User: How can a nanobody grip a site where greasy helical side chains lie beside charged residues and loop backbone? The target is a Vibrio 2Fe-2S ferredoxin-type domain-containing protein.

Target: MTVELVVNNKTNMVTKGESISDKAHSIEGAEFSCLKGKCGRCLVEVINGELGHLSNSELEFLKLMGLATDGKYRLLCQGIAKSNAVVRKF

Starting nanobody: QVQLQESGGGLVQAGGSLRLSCAASGTSSKIFAAGWYRQAPGKERELVAGININGDTNYADSVKSRFTISRDNAKNTVYLQMNSLKPEDTAVYYCAAVFAFRPFDLYWGQGTQVTVSS

The two are predicted to dock like this:
């Protein structure tokens, strides 16, 4: 079963429940580097939808940036594709 | 290339103070957000203090009221004033920063050793 992940108006189809880091090379509209939540290369704002639980490394990064930790901002590589989502590069 | 250089670490008696500095070079861009992390042997790295471009600060509970993070935007430098040091504060301290350019990568210094003796 697939869901839509829209990144900067680029539609990507991902398997429901799949870790986004596993498909990072095929995700159009996003940039990735570490895939471990230890850099800001994949930082996005969530416009609609959700991407699952925030990892500990992701929380540390968001706190450093002074960004909300309630899911409004995510390191995309730490996300889980649970439902359709729309994100924008930060 | 962007570089972060820590200084000010060393050996200090419990109850003493140290001031760490982290100078950014290789960019004309301002620090957007910066923090001090520490890692003791056998432990995971932890964020101990952070400061963003608006001057908002964040501290780990274990260092709150004893450590103060500050920044000097003109020098592109971040400081950590460490007071009332305890042996438990012994660690390698790393500066980390995000700059006001894209992408928002996190840059790391090489680390500076802080050792607090009893």
């Amino acid at each position: 079963m697939t869901v839509e992940l829209v990144v900067n108006n680029k539609t990507n189809m991902v398997t429901k429940g799949e870790s986004i880091s596993d498909k990072a090379h095929s995700i159009e509209g996003a940039e990735f580097s570490c895939l471990k939540g230890k850099c800001g290369r994949c930082l996005v704002e969530v416009i609609n939808g959700e991407l699952g639980h925030l990892s500990n490394s992701e929380l540390e990064f968001l706190k450093l940036m002074g960004l909300a930790t309630d899911g409004k901002y995510r390191l995309l590589c730490q996300g889980i594709a649970k439902s359709n989502a729309v994100v924008r590069k930060f | 290339q962007v570089q972060l250089q820590e200084s000010g670490g060393g050996l200090v008696q419990a109850g003493g103070s140290l001031r760490l500095s982290c100078a950014a070079s290789g960019t004309s861009s301002k620090i957007f957000a910066a923090g001090w992390y520490r890692q003791a042997p056998g432990k995971e790295r932890e964020l101990v203090a952070g400061i963003n471009i608006n001057g908002d600060t964040n501290y780990a509970d274990s260092v709150k009221s004893r450590f103060t993070i500050s920044r000097d935007n003109a020098k592109n430098t971040v400081y950590l004033q460490m007071n009332s040091l305890k042996p438990e504060d012994t660690a390698v301290y790393y500066c980390a920063a995000v700059f006001a350019f894209r992408p928002f990568d996190l840059y790391w210094g090489q680390g500076t050793q802080v050792t607090v003796s009893s």

Model: It has to bury the greasy surface while giving polar groups partners. All structures and binding effects here are predicted, not measured, and numbering is sequential along each chain, not an antibody scheme.

Initially, binder Phe32, Ala33, Leu47, Val98 and Leu106 cover the target helix around Phe61, Leu64 and Met65. In CDR3, Phe104 touches target Met65 and Phe90, and Asp105 forms a salt bridge with target Arg41.

User: What does Leu106→Thr do in the binder's CDR3?

Model: This mutant is expected to be a much weaker binder. Leucine rests against target Phe61, and the shorter, polar threonine may give up that cover, though the mutant cannot be placed reliably.

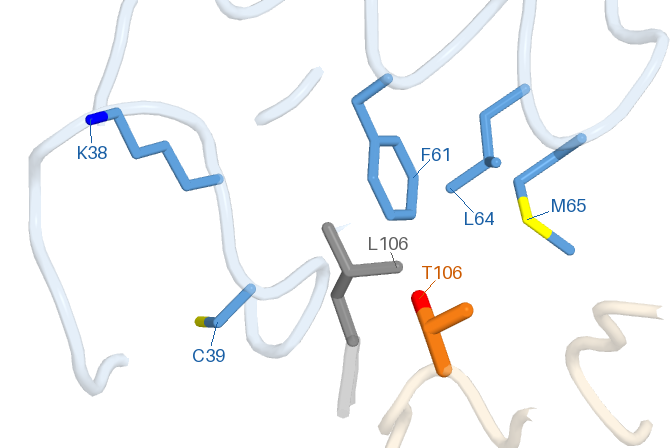
Leu106→Thr near target Cys39 and Phe61, with the old side chain gray, the new one orange and target residues blue. Only one of the repeated predictions is pictured each time, with dashes for its possible hydrogen bonds; the text counts only contacts that most of the models share.

User: And Phe32→Trp + Pro103→Ser + Phe104→Gly?

Model: Weaker binding is expected. The original residues touch target Met65, Arg41 and Phe90; the new contacts are uncertain. Losing two rings could cost packing and loop rigidity, but no substitution is isolated.

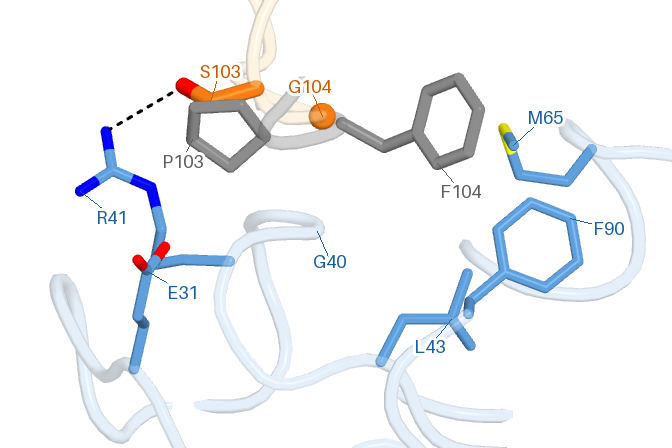
Phe104→Gly and Pro103→Ser near target Arg41, Met65 and Phe90.

User: What about Phe104→Leu?

Model: Predicted binding is about unchanged. Leucine loses target Met65 but keeps Phe90 and the backbone hydrogen bond to Gly40, adding another to Arg41. Binder Arg45 also nears the like-charged target Lys38. Gains and losses may cancel, so the start remains the working design.

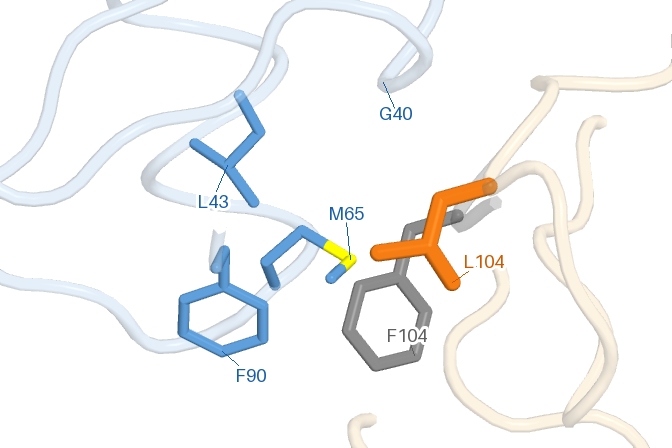
Phe104→Leu near target Gly40, Met65 and Phe90.

User: How does Phe32→Ile + Phe104→Tyr compare?

Model: It is expected to bind about equally well and is not kept. In CDR1, Ile32 only grazes the target Met65 that phenylalanine covers, while Tyr104 preserves its predecessor's contacts.

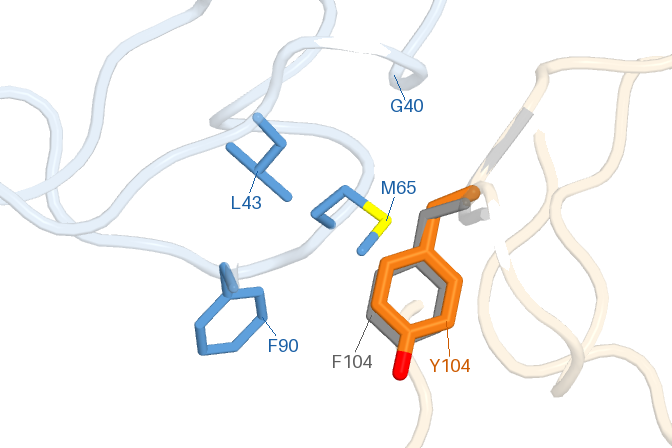
Phe104→Tyr near target Gly40, Met65 and Phe90.

User: What happens with Ala34→Gly in CDR1?

Model: The mutant is expected to be a stronger binder and becomes the working design. Either residue only brushes target Leu64, but binder Tyr37 now meets target Glu60, binder Leu47 meets target Lys63, and binder Asn52 hydrogen-bonds to the target's Met65 backbone. Removing a methyl may let the helix settle closer.

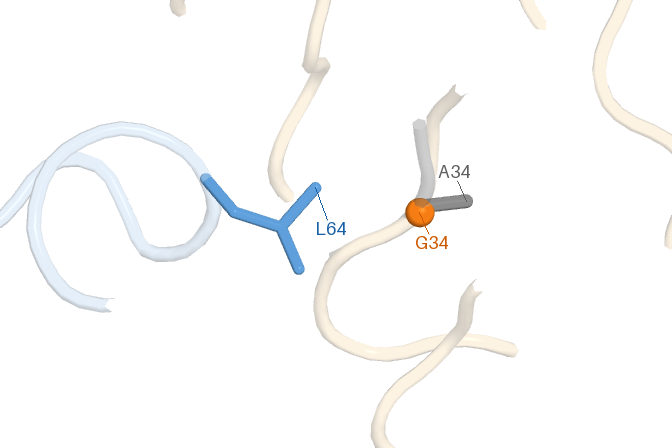
Ala34→Gly beside target Leu64.

User: And Gly50→Leu in CDR2?

Model: A much weaker binder is expected. Glycine lies at the edge of target Leu64, and leucine may not fit there, although its placement is unresolved.

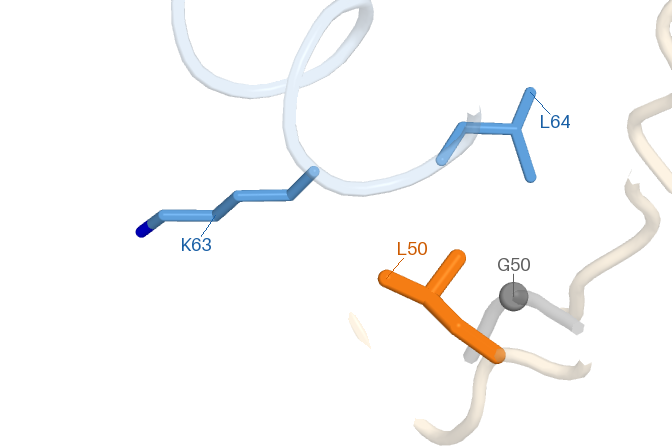
Gly50→Leu near target Lys63 and Leu64.

User: What comes of Arg102→Tyr + Pro103→Tyr + Leu106→Thr?

Model: Together they give what is expected to be a stronger binder, and all are carried forward. Tyr102 replaces an arginine lacking steady contacts, and both touches and hydrogen-bonds to target Lys89. Tyr103 extends proline's contact with target Arg41 to Glu31 and Lys89. Leu106 only skims the target in the working design, whereas Thr106 hydrogen-bonds to the target's Cys39 backbone. Binder Phe104 gains target Leu43 but loses its bond to Gly40.

Leu106→Thr alone is unfavorable in the starting design, so its effect probably depends on its neighbors.

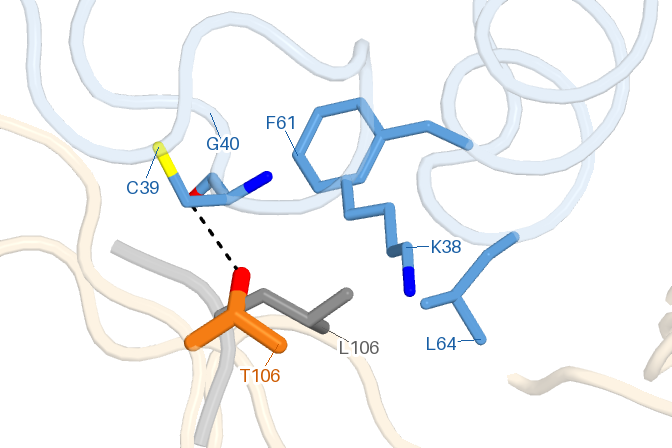
Leu106→Thr near target Lys38, Cys39 and Phe61.

User: And Phe32→Tyr + Tyr102→Arg + Tyr103→Glu?

Model: This one is expected to be a weaker binder. Tyr32 still covers target Met65, but Arg102 loses the hold on target Lys89. Glu103 forms a salt bridge with that lysine while approaching the negative target Glu31, so repulsion may offset the attraction.

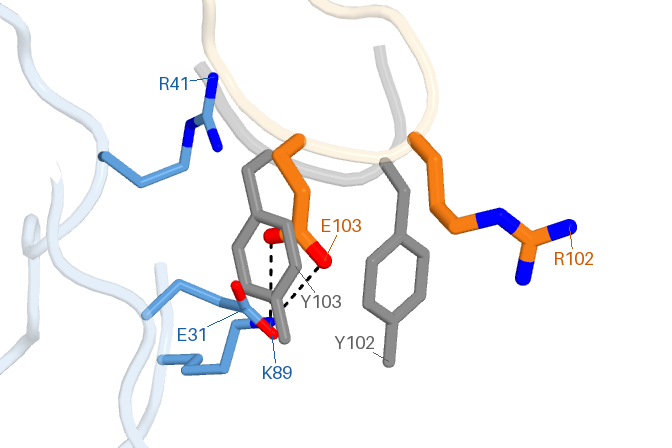
Tyr103→Glu and Tyr102→Arg near target Glu31, Arg41 and Lys89.

User: What about Asn52→Tyr in CDR2?

Model: Binding is expected to be much weaker. Asparagine's small amide bonds to the target's Met65 backbone, which a bulky ring probably cannot reproduce. The mutant's own contacts are uncertain.

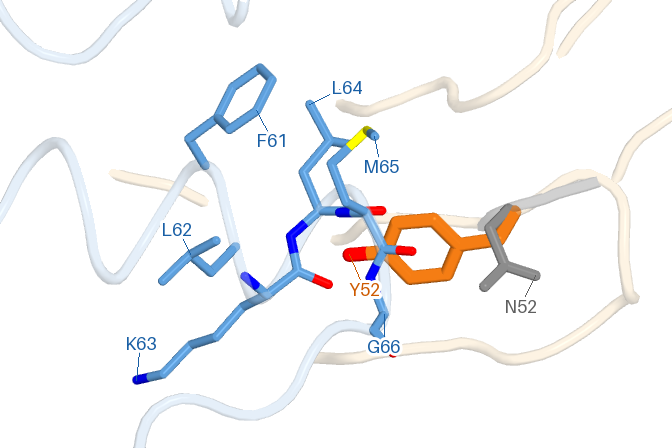
Asn52→Tyr laid onto the earlier design's pose, near target Met65 and Gly66.

User: How does Gly35→Glu + Phe104→Lys + Thr106→Ile fare?

Model: It is expected to be a much weaker binder, with no dependable binding geometry. Binder Gly35 borders target Leu64, and Phe104 lies against target Leu43, Met65 and Phe90, so both new charges may face greasy surroundings. Isoleucine also lacks threonine's hydroxyl for the target's Cys39 backbone. Any of these could contribute.

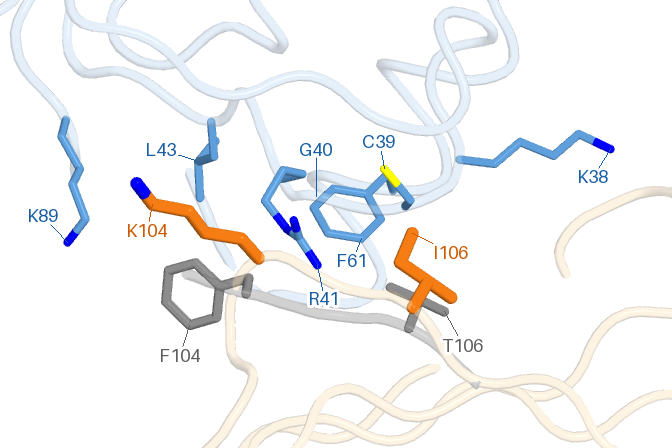
Phe104→Lys and Thr106→Ile laid onto the earlier design's pose, near target Cys39, Arg41 and Leu43.

User: And Asn54→Leu in CDR2?

Model: The prediction is a much weaker binder. Neither residue touches the target consistently, so the contacts do not explain it.

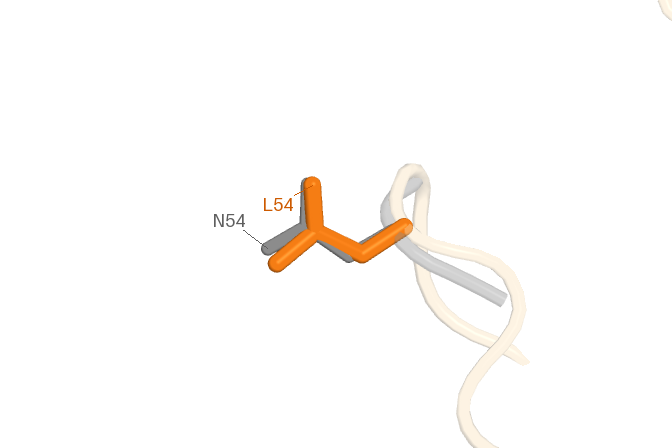
Asn54→Leu, with no target residue close enough to draw.

User: What does Gly50→Phe + Asn52→Arg do?

Model: Much weaker binding is expected. No trustworthy arrangement emerges, but the pair adds bulk beside target Leu64 and removes the amide that bonds to target Met65. As with the single substitutions at these positions, crowding is plausible.

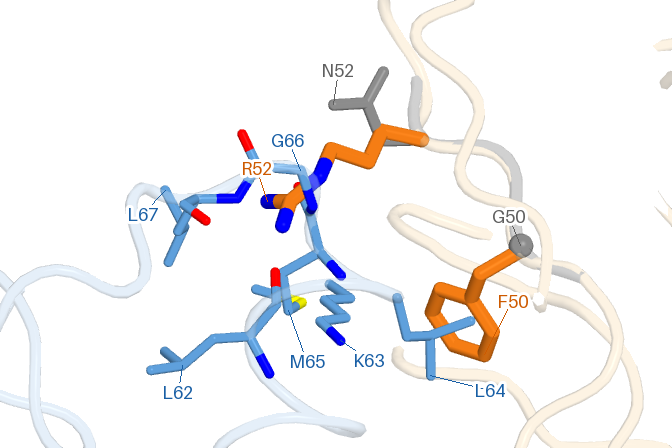
Asn52→Arg and Gly50→Phe laid onto the earlier design's pose, near target Leu64, Met65 and Gly66.

User: And Asn58→Asp in CDR2?

Model: This is expected to be a much weaker binder. Asparagine rests on target Lys63, where an acid might seem attractive, but aspartate cannot donate a side-chain hydrogen bond and is costly to desolvate. That is conjecture, since its position is uncertain.

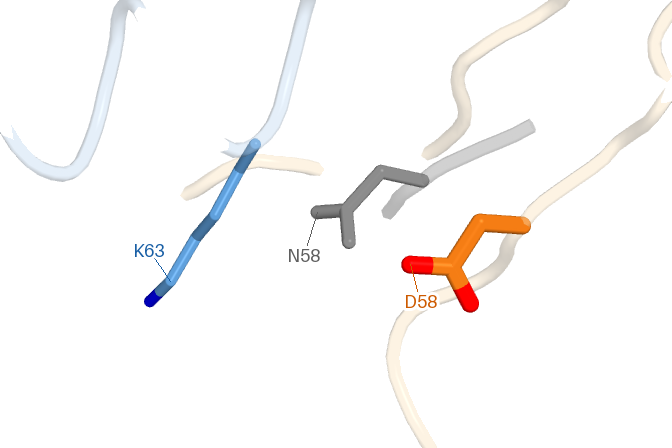
Asn58→Asp beside target Lys63.

User: What about Phe32→Tyr + Ile53→Val?

Model: The pair is expected to make a stronger binder and joins the working design. Tyr32 covers target Met65 as before, and position 53 in CDR2 still has no steady contact. Elsewhere, binder Asn58, Phe104 and Thr106 gain hydrogen bonds to the backbones of target Lys63, Gly40 and Lys38, respectively. Binder Tyr102 loses its bond to target Lys89, and Tyr103 leaves target Glu31 and Lys89. A shift in seating may be responsible, but neither substitution can be credited alone.

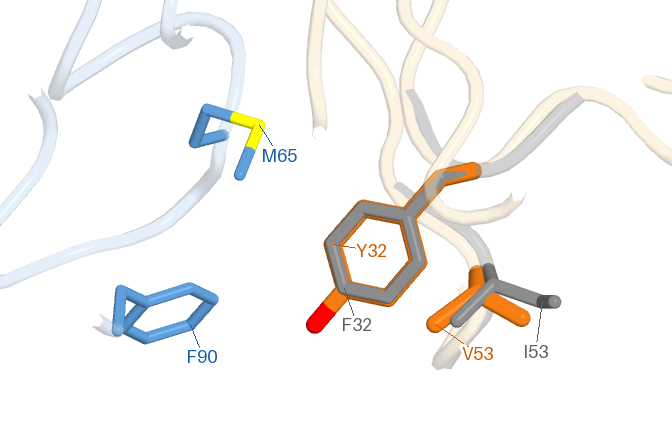
Phe32→Tyr and Ile53→Val, with target Met65 and Phe90.

User: How about Tyr32→Trp + Gly34→Asp + Asn58→Val?

Model: A weaker binder is expected. Trp32 adds a hydrogen bond to the target's Met65 backbone, but binder Asn52 loses its own. Val58 touches target Lys63 without asparagine's hydrogen bond, and Asp34 puts a charge near target Leu64. These costs may outweigh the gains, which include binder Asp105 settling against target Arg41.

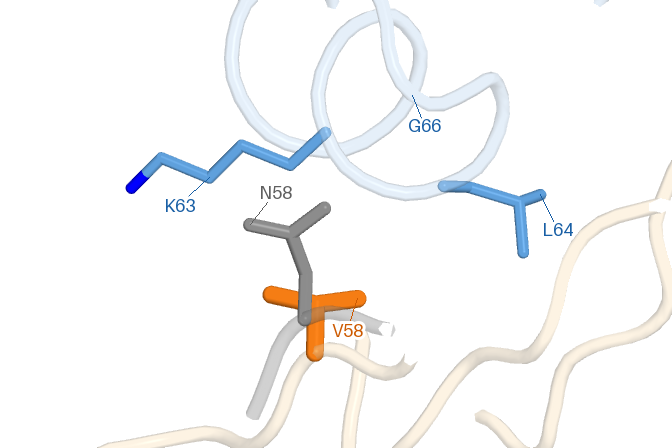
Asn58→Val near target Lys63, Leu64 and Gly66.

User: And Ser28→Thr in CDR1?

Model: Expected binding stays about the same, consistent with neither residue making steady target contact. It is not carried forward.

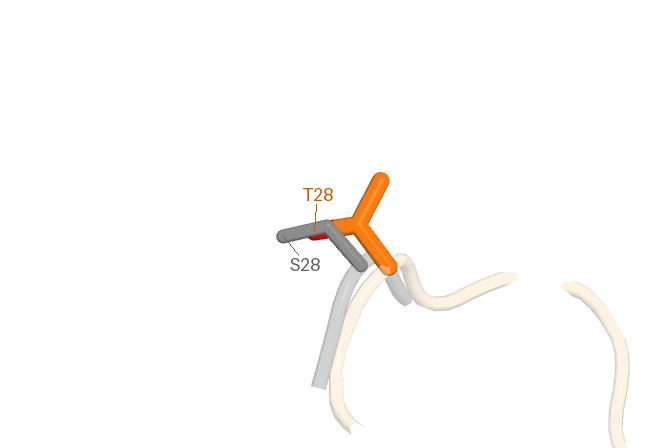
Ser28→Thr, with no target residue near enough to draw.

User: Which design is best overall?

Model: The one carrying Phe32→Tyr + Ala34→Gly + Ile53→Val + Arg102→Tyr + Pro103→Tyr + Leu106→Thr. It is expected to be a much stronger binder than the start, and its interface is predicted with confidence.

Final nanobody: QVQLQESGGGLVQAGGSLRLSCAASGTSSKIYAGGWYRQAPGKERELVAGINVNGDTNYADSVKSRFTISRDNAKNTVYLQMNSLKPEDTAVYYCAAVFAFYYFDTYWGQGTQVTVSS

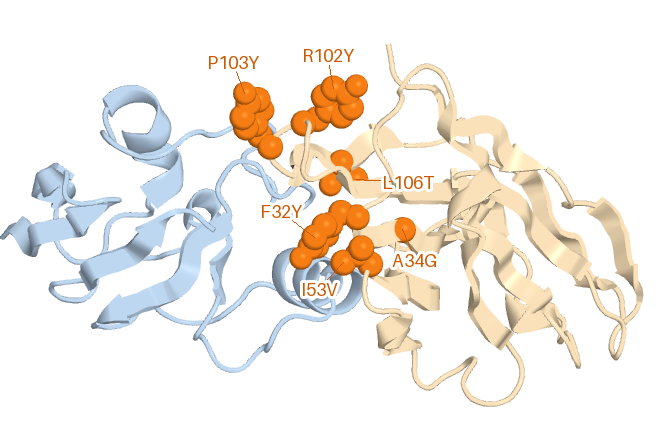
The whole final complex, with the target pale blue, the binder pale orange and side chains that differ from the start as orange spheres.

User: What does this target want from a binder?

Model: The predictions favor close hydrophobic cover of the target helix at Phe61, Leu64 and Met65, supplied by binder Tyr32, Ala33, Leu47 and Val98. They favor glycine at binder positions 34 and 50, and asparagines at 52 and 58 that bond to the target's Met65 and Lys63 backbones.

In CDR3, they favor a sizeable hydrophobic residue at 104 against target Phe90, with Tyr103 and Asp105 engaging target Arg41. Thr106 suits the target loop at Lys38 and Cys39, but is favored only in the design with Gly34 and both CDR3 tyrosines.

They disfavor bulk at binder positions 50 and 52, aspartate at 58 and, for reasons unclear, leucine at 54. More tentatively, they argue against new charges beside the target's greasy patch.